Substitutions in a minibinder against a Burkholderiales copper-binding protein

The target is a copper-binding protein from Burkholderiales.

Target sequence: MKWVFAFLLCGVSMGTVQAHNHAHSHGAGHEAAAPAATDEWVDGEVRKLELAAGKVQLKHGPIKHMDMPPMTMVFHVKEPALLNGLQVGDKLKFRVVREGGKFMVTEIQR

Starting minibinder: SFLEALEELSGDSRDAKRFFRTLLRRNGITRYSDLDIVREFKKLLKENPDDVVNAMYDFVEKVQ

A model of the two together, with the target as the first chain:
Amino acid sequence: MKWVFAFLLCGVSMGTVQAHNHAHSHGAGHEAAAPAATDEWVDGEVRKLELAAGKVQLKHGPIKHMDMPPMTMVFHVKEPALLNGLQVGDKLKFRVVREGGKFMVTEIQR
Amino acid sequence: SFLEALEELSGDSRDAKRFFRTLLRRNGITRYSDLDIVREFKKLLKENPDDVVNAMYDFVEKVQ
């Protein structure tokens, strides 16, 4: 009668690898699990670029999902390639999350 | 005064300090005077020059 941990069958099916179980495309190919929290595009203007450090200073508009008013602050980028081709003074839209105790830019749209 | 002198050092620092005050108020923390806020912000900025906004969130959690 011992109900042991016979969940082993599920452990293997975790190999739902690249199949993405729900290989559904949600808009622009984002993995937006929560359309409300991570769908926001924020206005920004490049004030400073630190390419080697993966940082960008943005004068940004309001960030609604963080209840953050417009200000100028330094962001880290999820991938260094996000900063390719940017110049000081460029106006852009970006997405940002708080990850690992940092404000991480995950996407940039020029 | 001291507050004015500190704020004249950087416009970016002034924006961030203002948000720090707002963040404290949003979380019901009202016991800090303006001098206290500047003093604490200066410490946070010195210790976290590129990530002071996150340090503000950590501070608010700590002093609640």

Every structure and binding effect described here is a computational prediction, not a measurement.

In round 1, V53→R was predicted to bind worse than the starting design. The valine, in the binder's fourth helix, had packed against target M73 and F103, while the arginine variant could not be docked reliably. A long, charged side chain probably suited those greasy neighbours poorly.

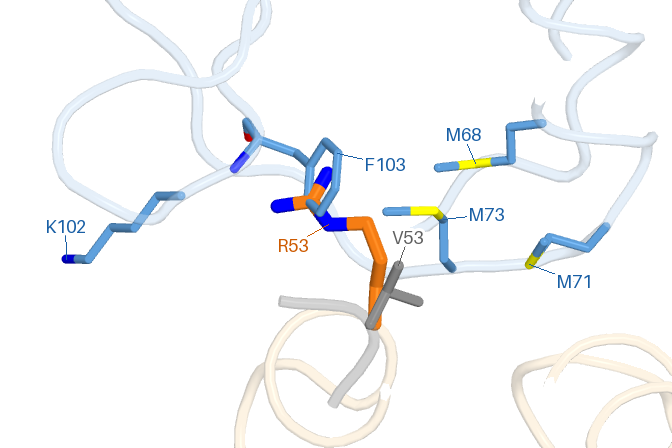
V53→R overlaid on the earlier pose near target M73 and F103, with the old side chain gray, the new one orange and target residues blue. Only one of the repeated predictions is pictured each time, with dashes for its possible hydrogen bonds; only those that persist from model to model count as bonds in the text.

Round 2 combined F19→L + R26→E + Y57→F and was predicted to weaken binding. F19 had rested on target M68, P69 and M71, and Y57 on target R98 and F103. R26 had formed a salt bridge with target D67 and a hydrogen bond to its backbone. Glutamate there might repel D67, but the new pose was uncertain and no single substitution could be blamed.

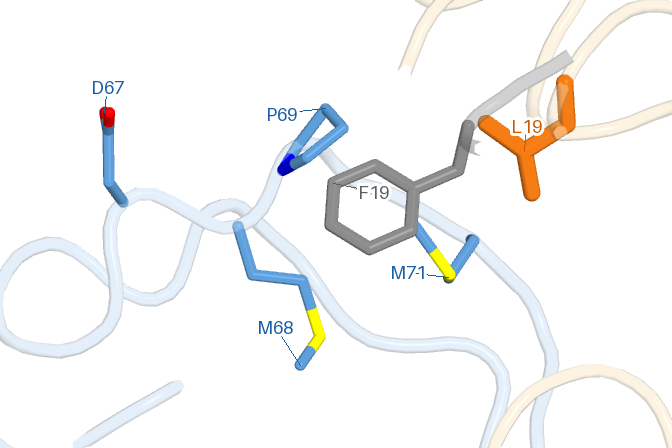
F19→L beside target D67, M68, P69 and M71.

With V53→Y in round 3, the design was predicted to bind more weakly. No dependable pose emerged. Tyrosine is uncharged, so bulk may have been a problem against target M73 and F103 for both it and arginine.

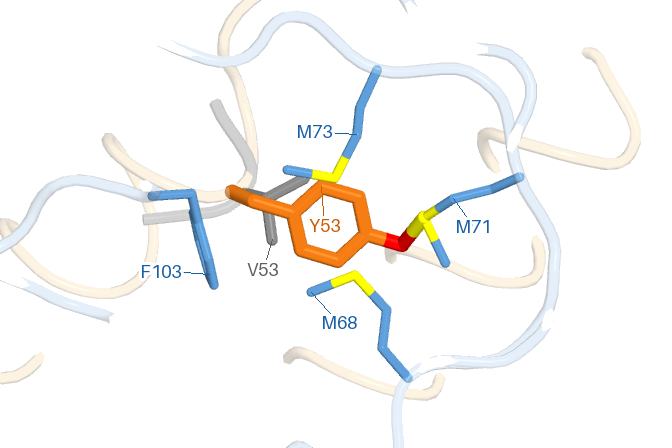
V53→Y beside target M68, M71, M73 and F103.

D15→F, in round 4, was predicted to bind much worse. This second-helix aspartate had only grazed target M71. A ring beside methionine can pack well, but the variant had no reliable placement, and that faint contact did not explain so large a loss.

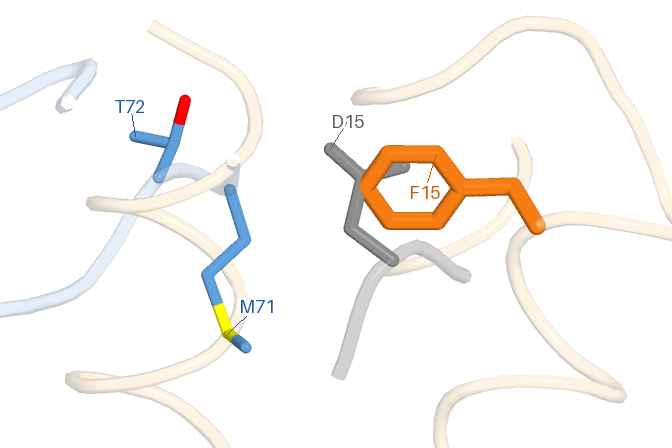
D15→F overlaid on the earlier pose near target M71 and T72.

Round 5 tried L6→F + N54→S + E61→K, which was predicted to bind better and became the running best. Binder positions 6 and 61 had no lasting target contact before or after. In the fourth helix, S54 kept the asparagine's hydrogen bond to the backbone of target G101, but gave up its bond to target R98 and its packing on G101 and F103. Those contacts were evidently dispensable here, though the source of the gain was unclear.

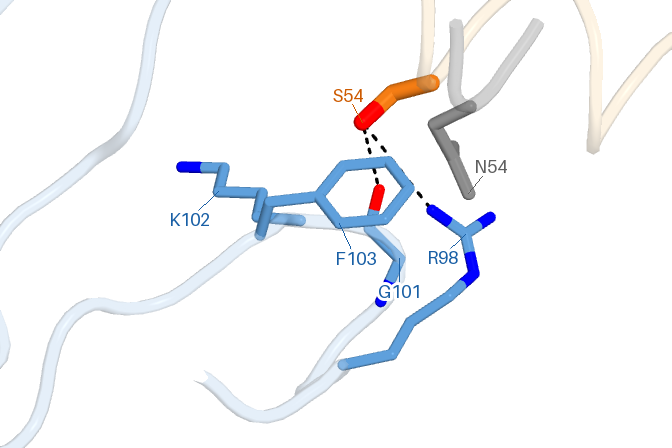
N54→S beside target R98, G101, K102 and F103.

In round 6, E8→W + R26→N + D50→E + D51→T was predicted to weaken binding greatly, and left the pose unresolved. Binder E8 had brushed target Q57. In the loop before the fourth helix, D50 had paired with target K55 and D51 had lightly touched target V74 and H76. Neutral asparagine could not keep R26's salt bridge to target D67, one plausible cause among several.

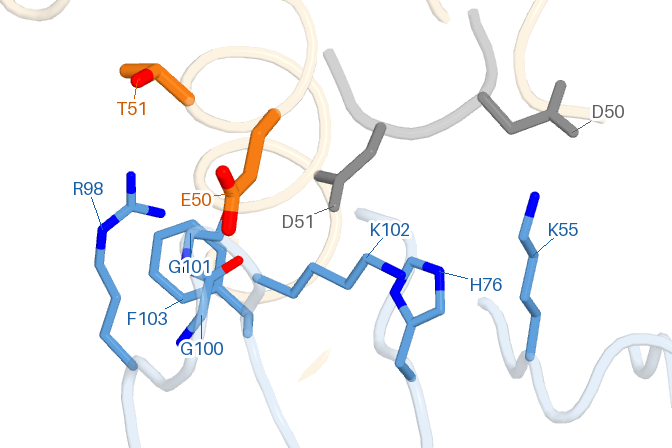
D50→E + D51→T overlaid on the earlier pose near target K55, H76 and K102.

Round 7 made F19→M alone, and the variant was predicted to bind worse. Its position on the target was uncertain. Methionine is hydrophobic too, so the patch of target M68, P69 and M71 seemed to prefer a broad, rigid ring to a flexible chain.

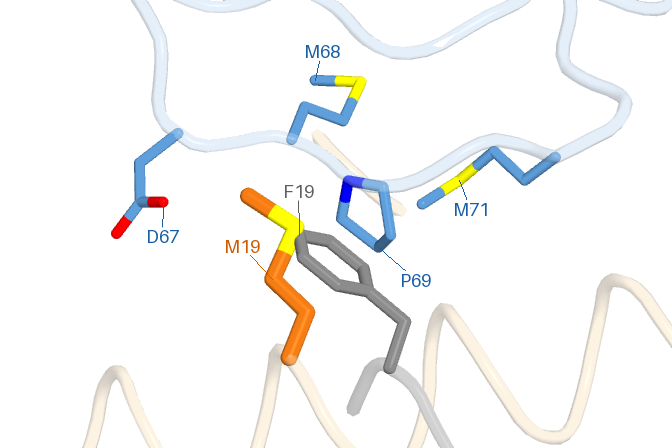
F19→M beside target D67, M68, P69 and M71.

L9→F + D51→G + Y57→Q, in round 8, was predicted to bind far more weakly, with no trustworthy pose. Binder L9, in a loop, had packed on target M73. Enlarging it, loosening another loop with glycine, or removing the ring that lay on target R98 and F103 could each have contributed.

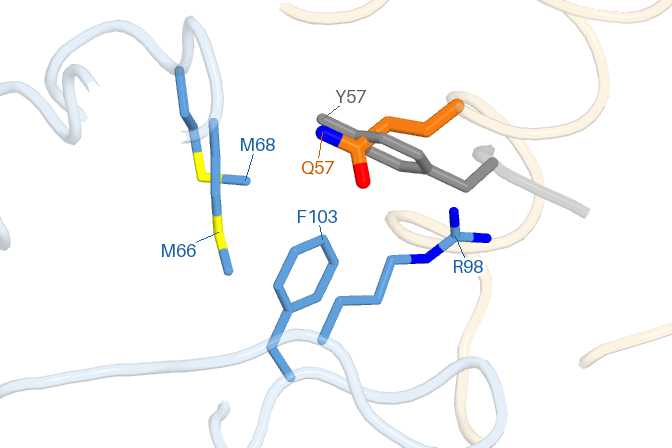
Y57→Q beside target M66, M68, R98 and F103.

In round 9, D51→L by itself was predicted to bind much worse. The aspartate's light touch on target V74 and H76 hardly accounted for this, and the variant could not be placed with confidence. The binder's loop may have needed aspartate for its shape or charge.

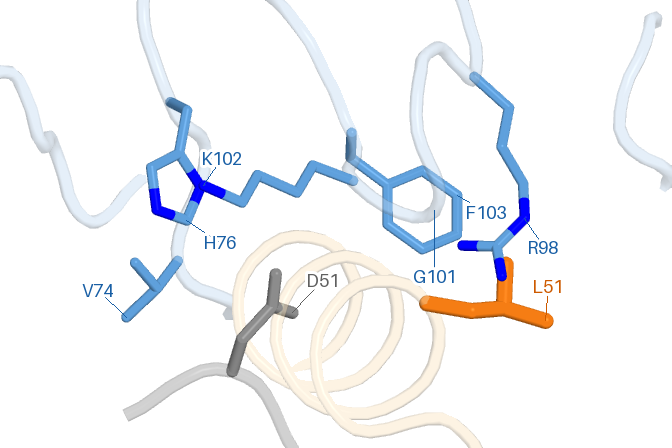
D51→L overlaid on the earlier pose near target V74, H76 and K102.

Round 10 brought A16→V + F19→R + D50→I + V53→L and was predicted to weaken binding sharply. It enlarged an alanine that skimmed target M71, put a charge in place of the F19 ring, removed the acid paired with target K55 and lengthened the side chain facing target M73 and F103. With no reliable pose, these effects could not be separated.

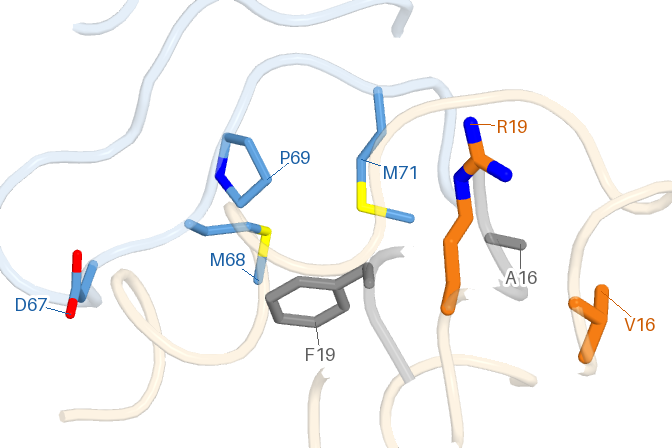
F19→R + A16→V overlaid on the earlier pose near target M68, P69 and M71.

In round 11, A5→E + K17→F + T22→S + D36→E was predicted to bind far more tightly and replaced the running best, keeping the round 5 substitutions. None of these positions, spread over the first three helices, touched the target consistently before or after. Elsewhere, binder D12 began packing on target T72 and binder D51 gained a salt bridge to target K102, while binder D58 lost its bridge to target R98. The effect was presumably indirect, perhaps through how the helices settled, and could not be assigned to one substitution.

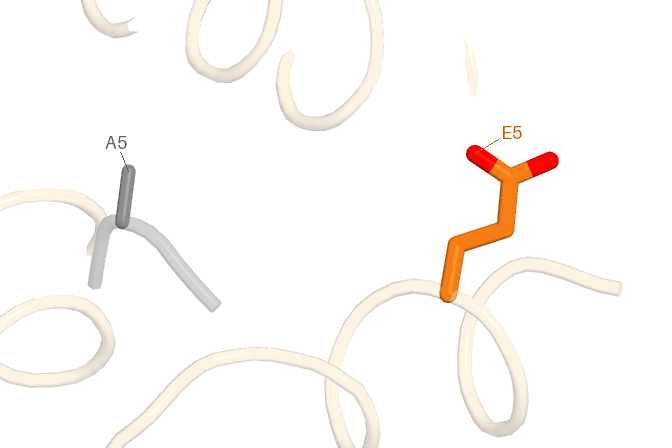
A5→E with the old binder overlaid on the new pose and no target residue near enough to draw.

S54→Y, in round 12, was predicted to bind much worse. The tyrosine traded serine's bond to target G101 for backbone hydrogen bonds to target V74 and F103, and packed on target G101, K102 and F103. However, binder R26 lost its bond to the target D67 backbone, and binder D51 its bridge to K102. The large ring apparently gained local contacts at the expense of the wider fit.

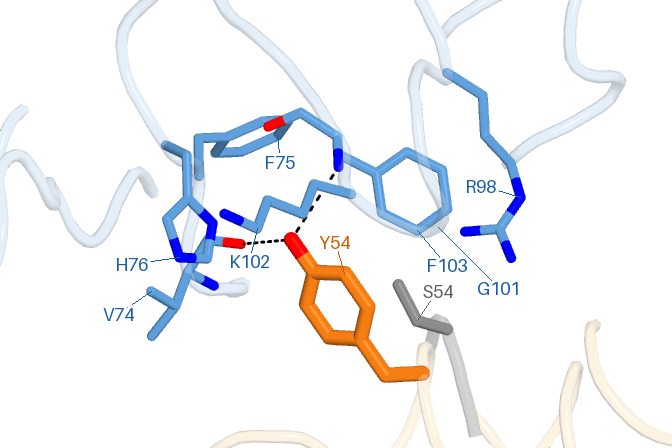
S54→Y beside target V74, G101, K102 and F103.

Round 13 tested D50→Y, which was predicted to weaken binding greatly. The aspartate had sat near the like charge of target E50 but formed a salt bridge with target K55. Tyrosine merely brushed target Q57 and V74, and binder D12 came off target T72. The bridge was probably worth more than relief from the repulsion.

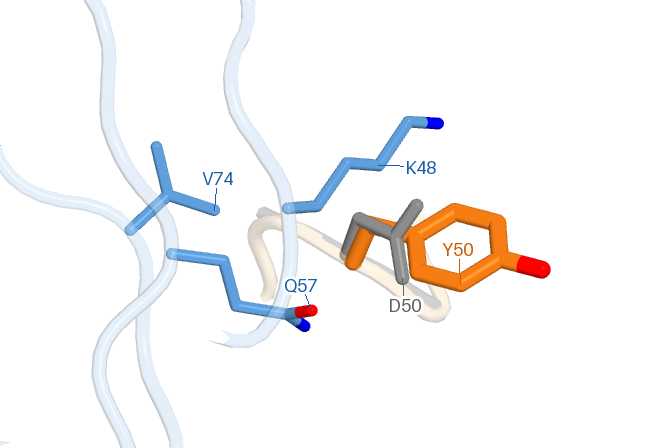
D50→Y near target K48, Q57 and V74, with the old binder overlaid on the new pose.

With D15→N in round 14, the design was predicted to bind more weakly. Where aspartate had grazed target P70 and M71, asparagine packed on target P69 and hydrogen bonded to the P70 backbone. The binder shifted, and its D12 gained packing on target M71 and a bond to the T72 backbone. The price seemed to be three established links: binder R26 to the target D67 backbone, D51 to target K102, and S54 to target G101.

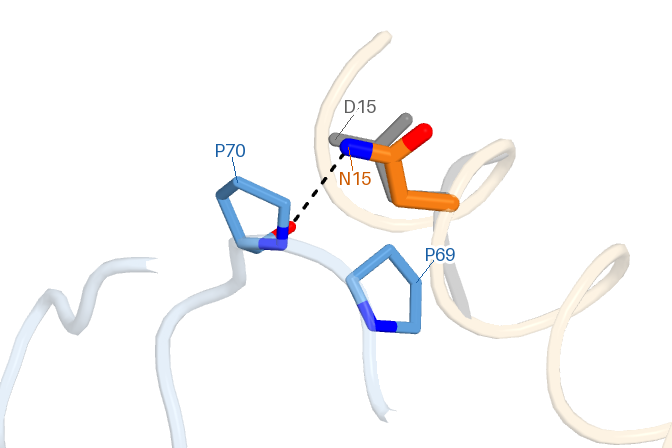
D15→N near target P69 and P70, with the old binder overlaid on the new pose.

In round 15, A16→Y was predicted to bind far worse. Alanine had only skimmed target M71, whereas tyrosine packed on it and bonded to the target T72 backbone. Meanwhile binder D12, D51 and S54 lost their holds on target T72, K102 and G101, respectively. The second helix probably needed a small residue here to sit properly.

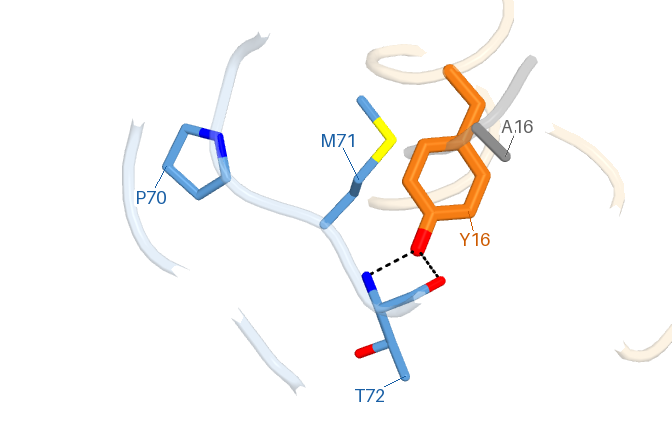
A16→Y beside target P70, M71 and T72.

V53→W, in round 16, was predicted to bind much more weakly and yielded no convincing pose. Together with arginine and tyrosine, it suggested that the space against target M73 and F103 fitted a compact side chain, and that hydrophobicity could not make up for excess size.

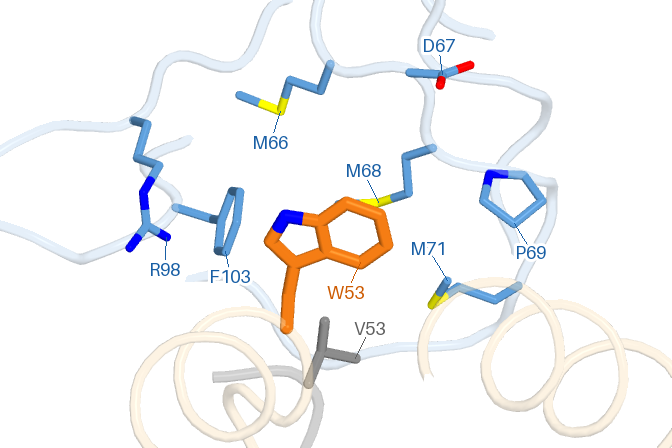
V53→W beside target M68, M71, R98 and F103.

In round 17, L3→E was predicted to strengthen binding and was carried into the running best. Neither side chain at this first-helix position held any lasting target contact, yet binder D50 gained packing on target V74 and binder D51 a hydrogen bond to target H76. Glutamate near a helix's N-terminus can stabilise it, though the contacts did not reveal how the effect reached the loop.

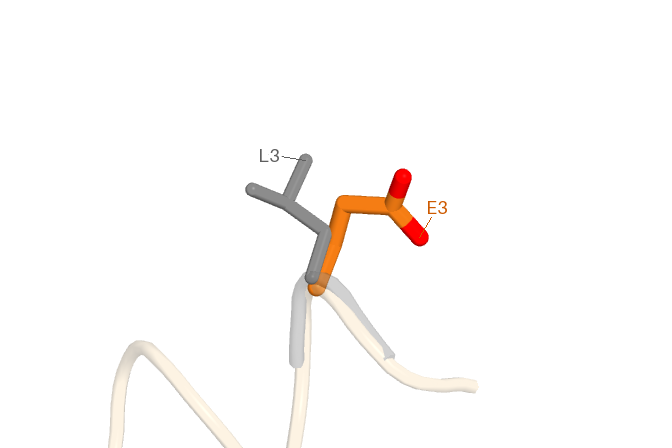
L3→E, with no target residue near enough to draw.

Round 18 made D15→T, which was predicted to bind much worse. Threonine packed on target P69 and M71, but binder D12 left target T72, and binder D50 lost both its bridge to target K55 and its packing on V74. All three replacements for D15 removed its charge, so the acid may have mattered despite touching so little.

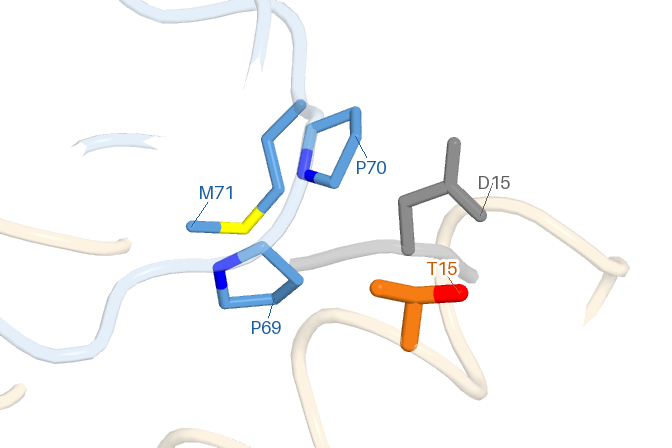
D15→T beside target P69, P70 and M71.

The best design overall came from round 17. It carried L3→E + A5→E + L6→F + K17→F + T22→S + D36→E + N54→S + E61→K and was predicted to bind far better than the start, with a confidently modelled interface.

Final sequence: SFEEEFEELSGDSRDAFRFFRSLLRRNGITRYSDLEIVREFKKLLKENPDDVVSAMYDFVKKVQ

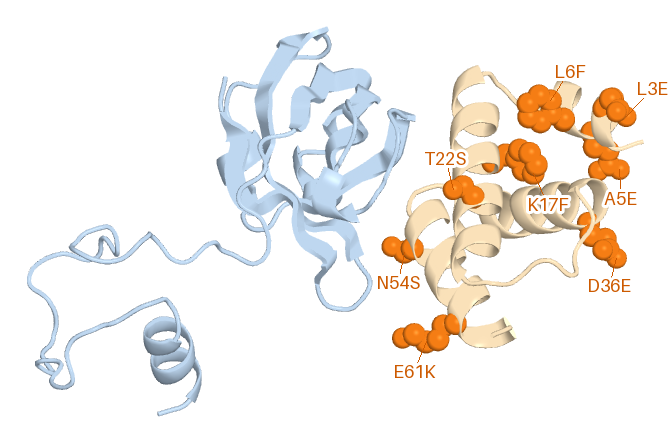
The final complex, with the target pale blue, the binder pale orange and side chains that differ from the start as orange spheres.

For this target, the predictions favor a hydrophobic centre: an aromatic ring at binder position 19 on target M68, P69 and M71, a compact valine at 53 on target M73 and F103, and tyrosine at 57 on target R98 and F103. Around it they favor arginine at binder 26 for target D67, aspartate at 50 for target K55 and V74, and aspartate at 51 for target H76 and K102. Binder S54 bonds to the target G101 backbone, and binder D12 rests on target T72. The case for R26 and Y57 is less direct, since they were only changed in combinations, and D12 was never varied.

The predictions argue against bulky residues at binder positions 16, 53 and 54, and against replacing the ring at 19 or the acids at 15, 50 and 51. New local contacts repeatedly came with losses elsewhere, while every predicted gain came from a round that changed residues away from the interface and left its hydrophobic centre and charged side chains largely in place.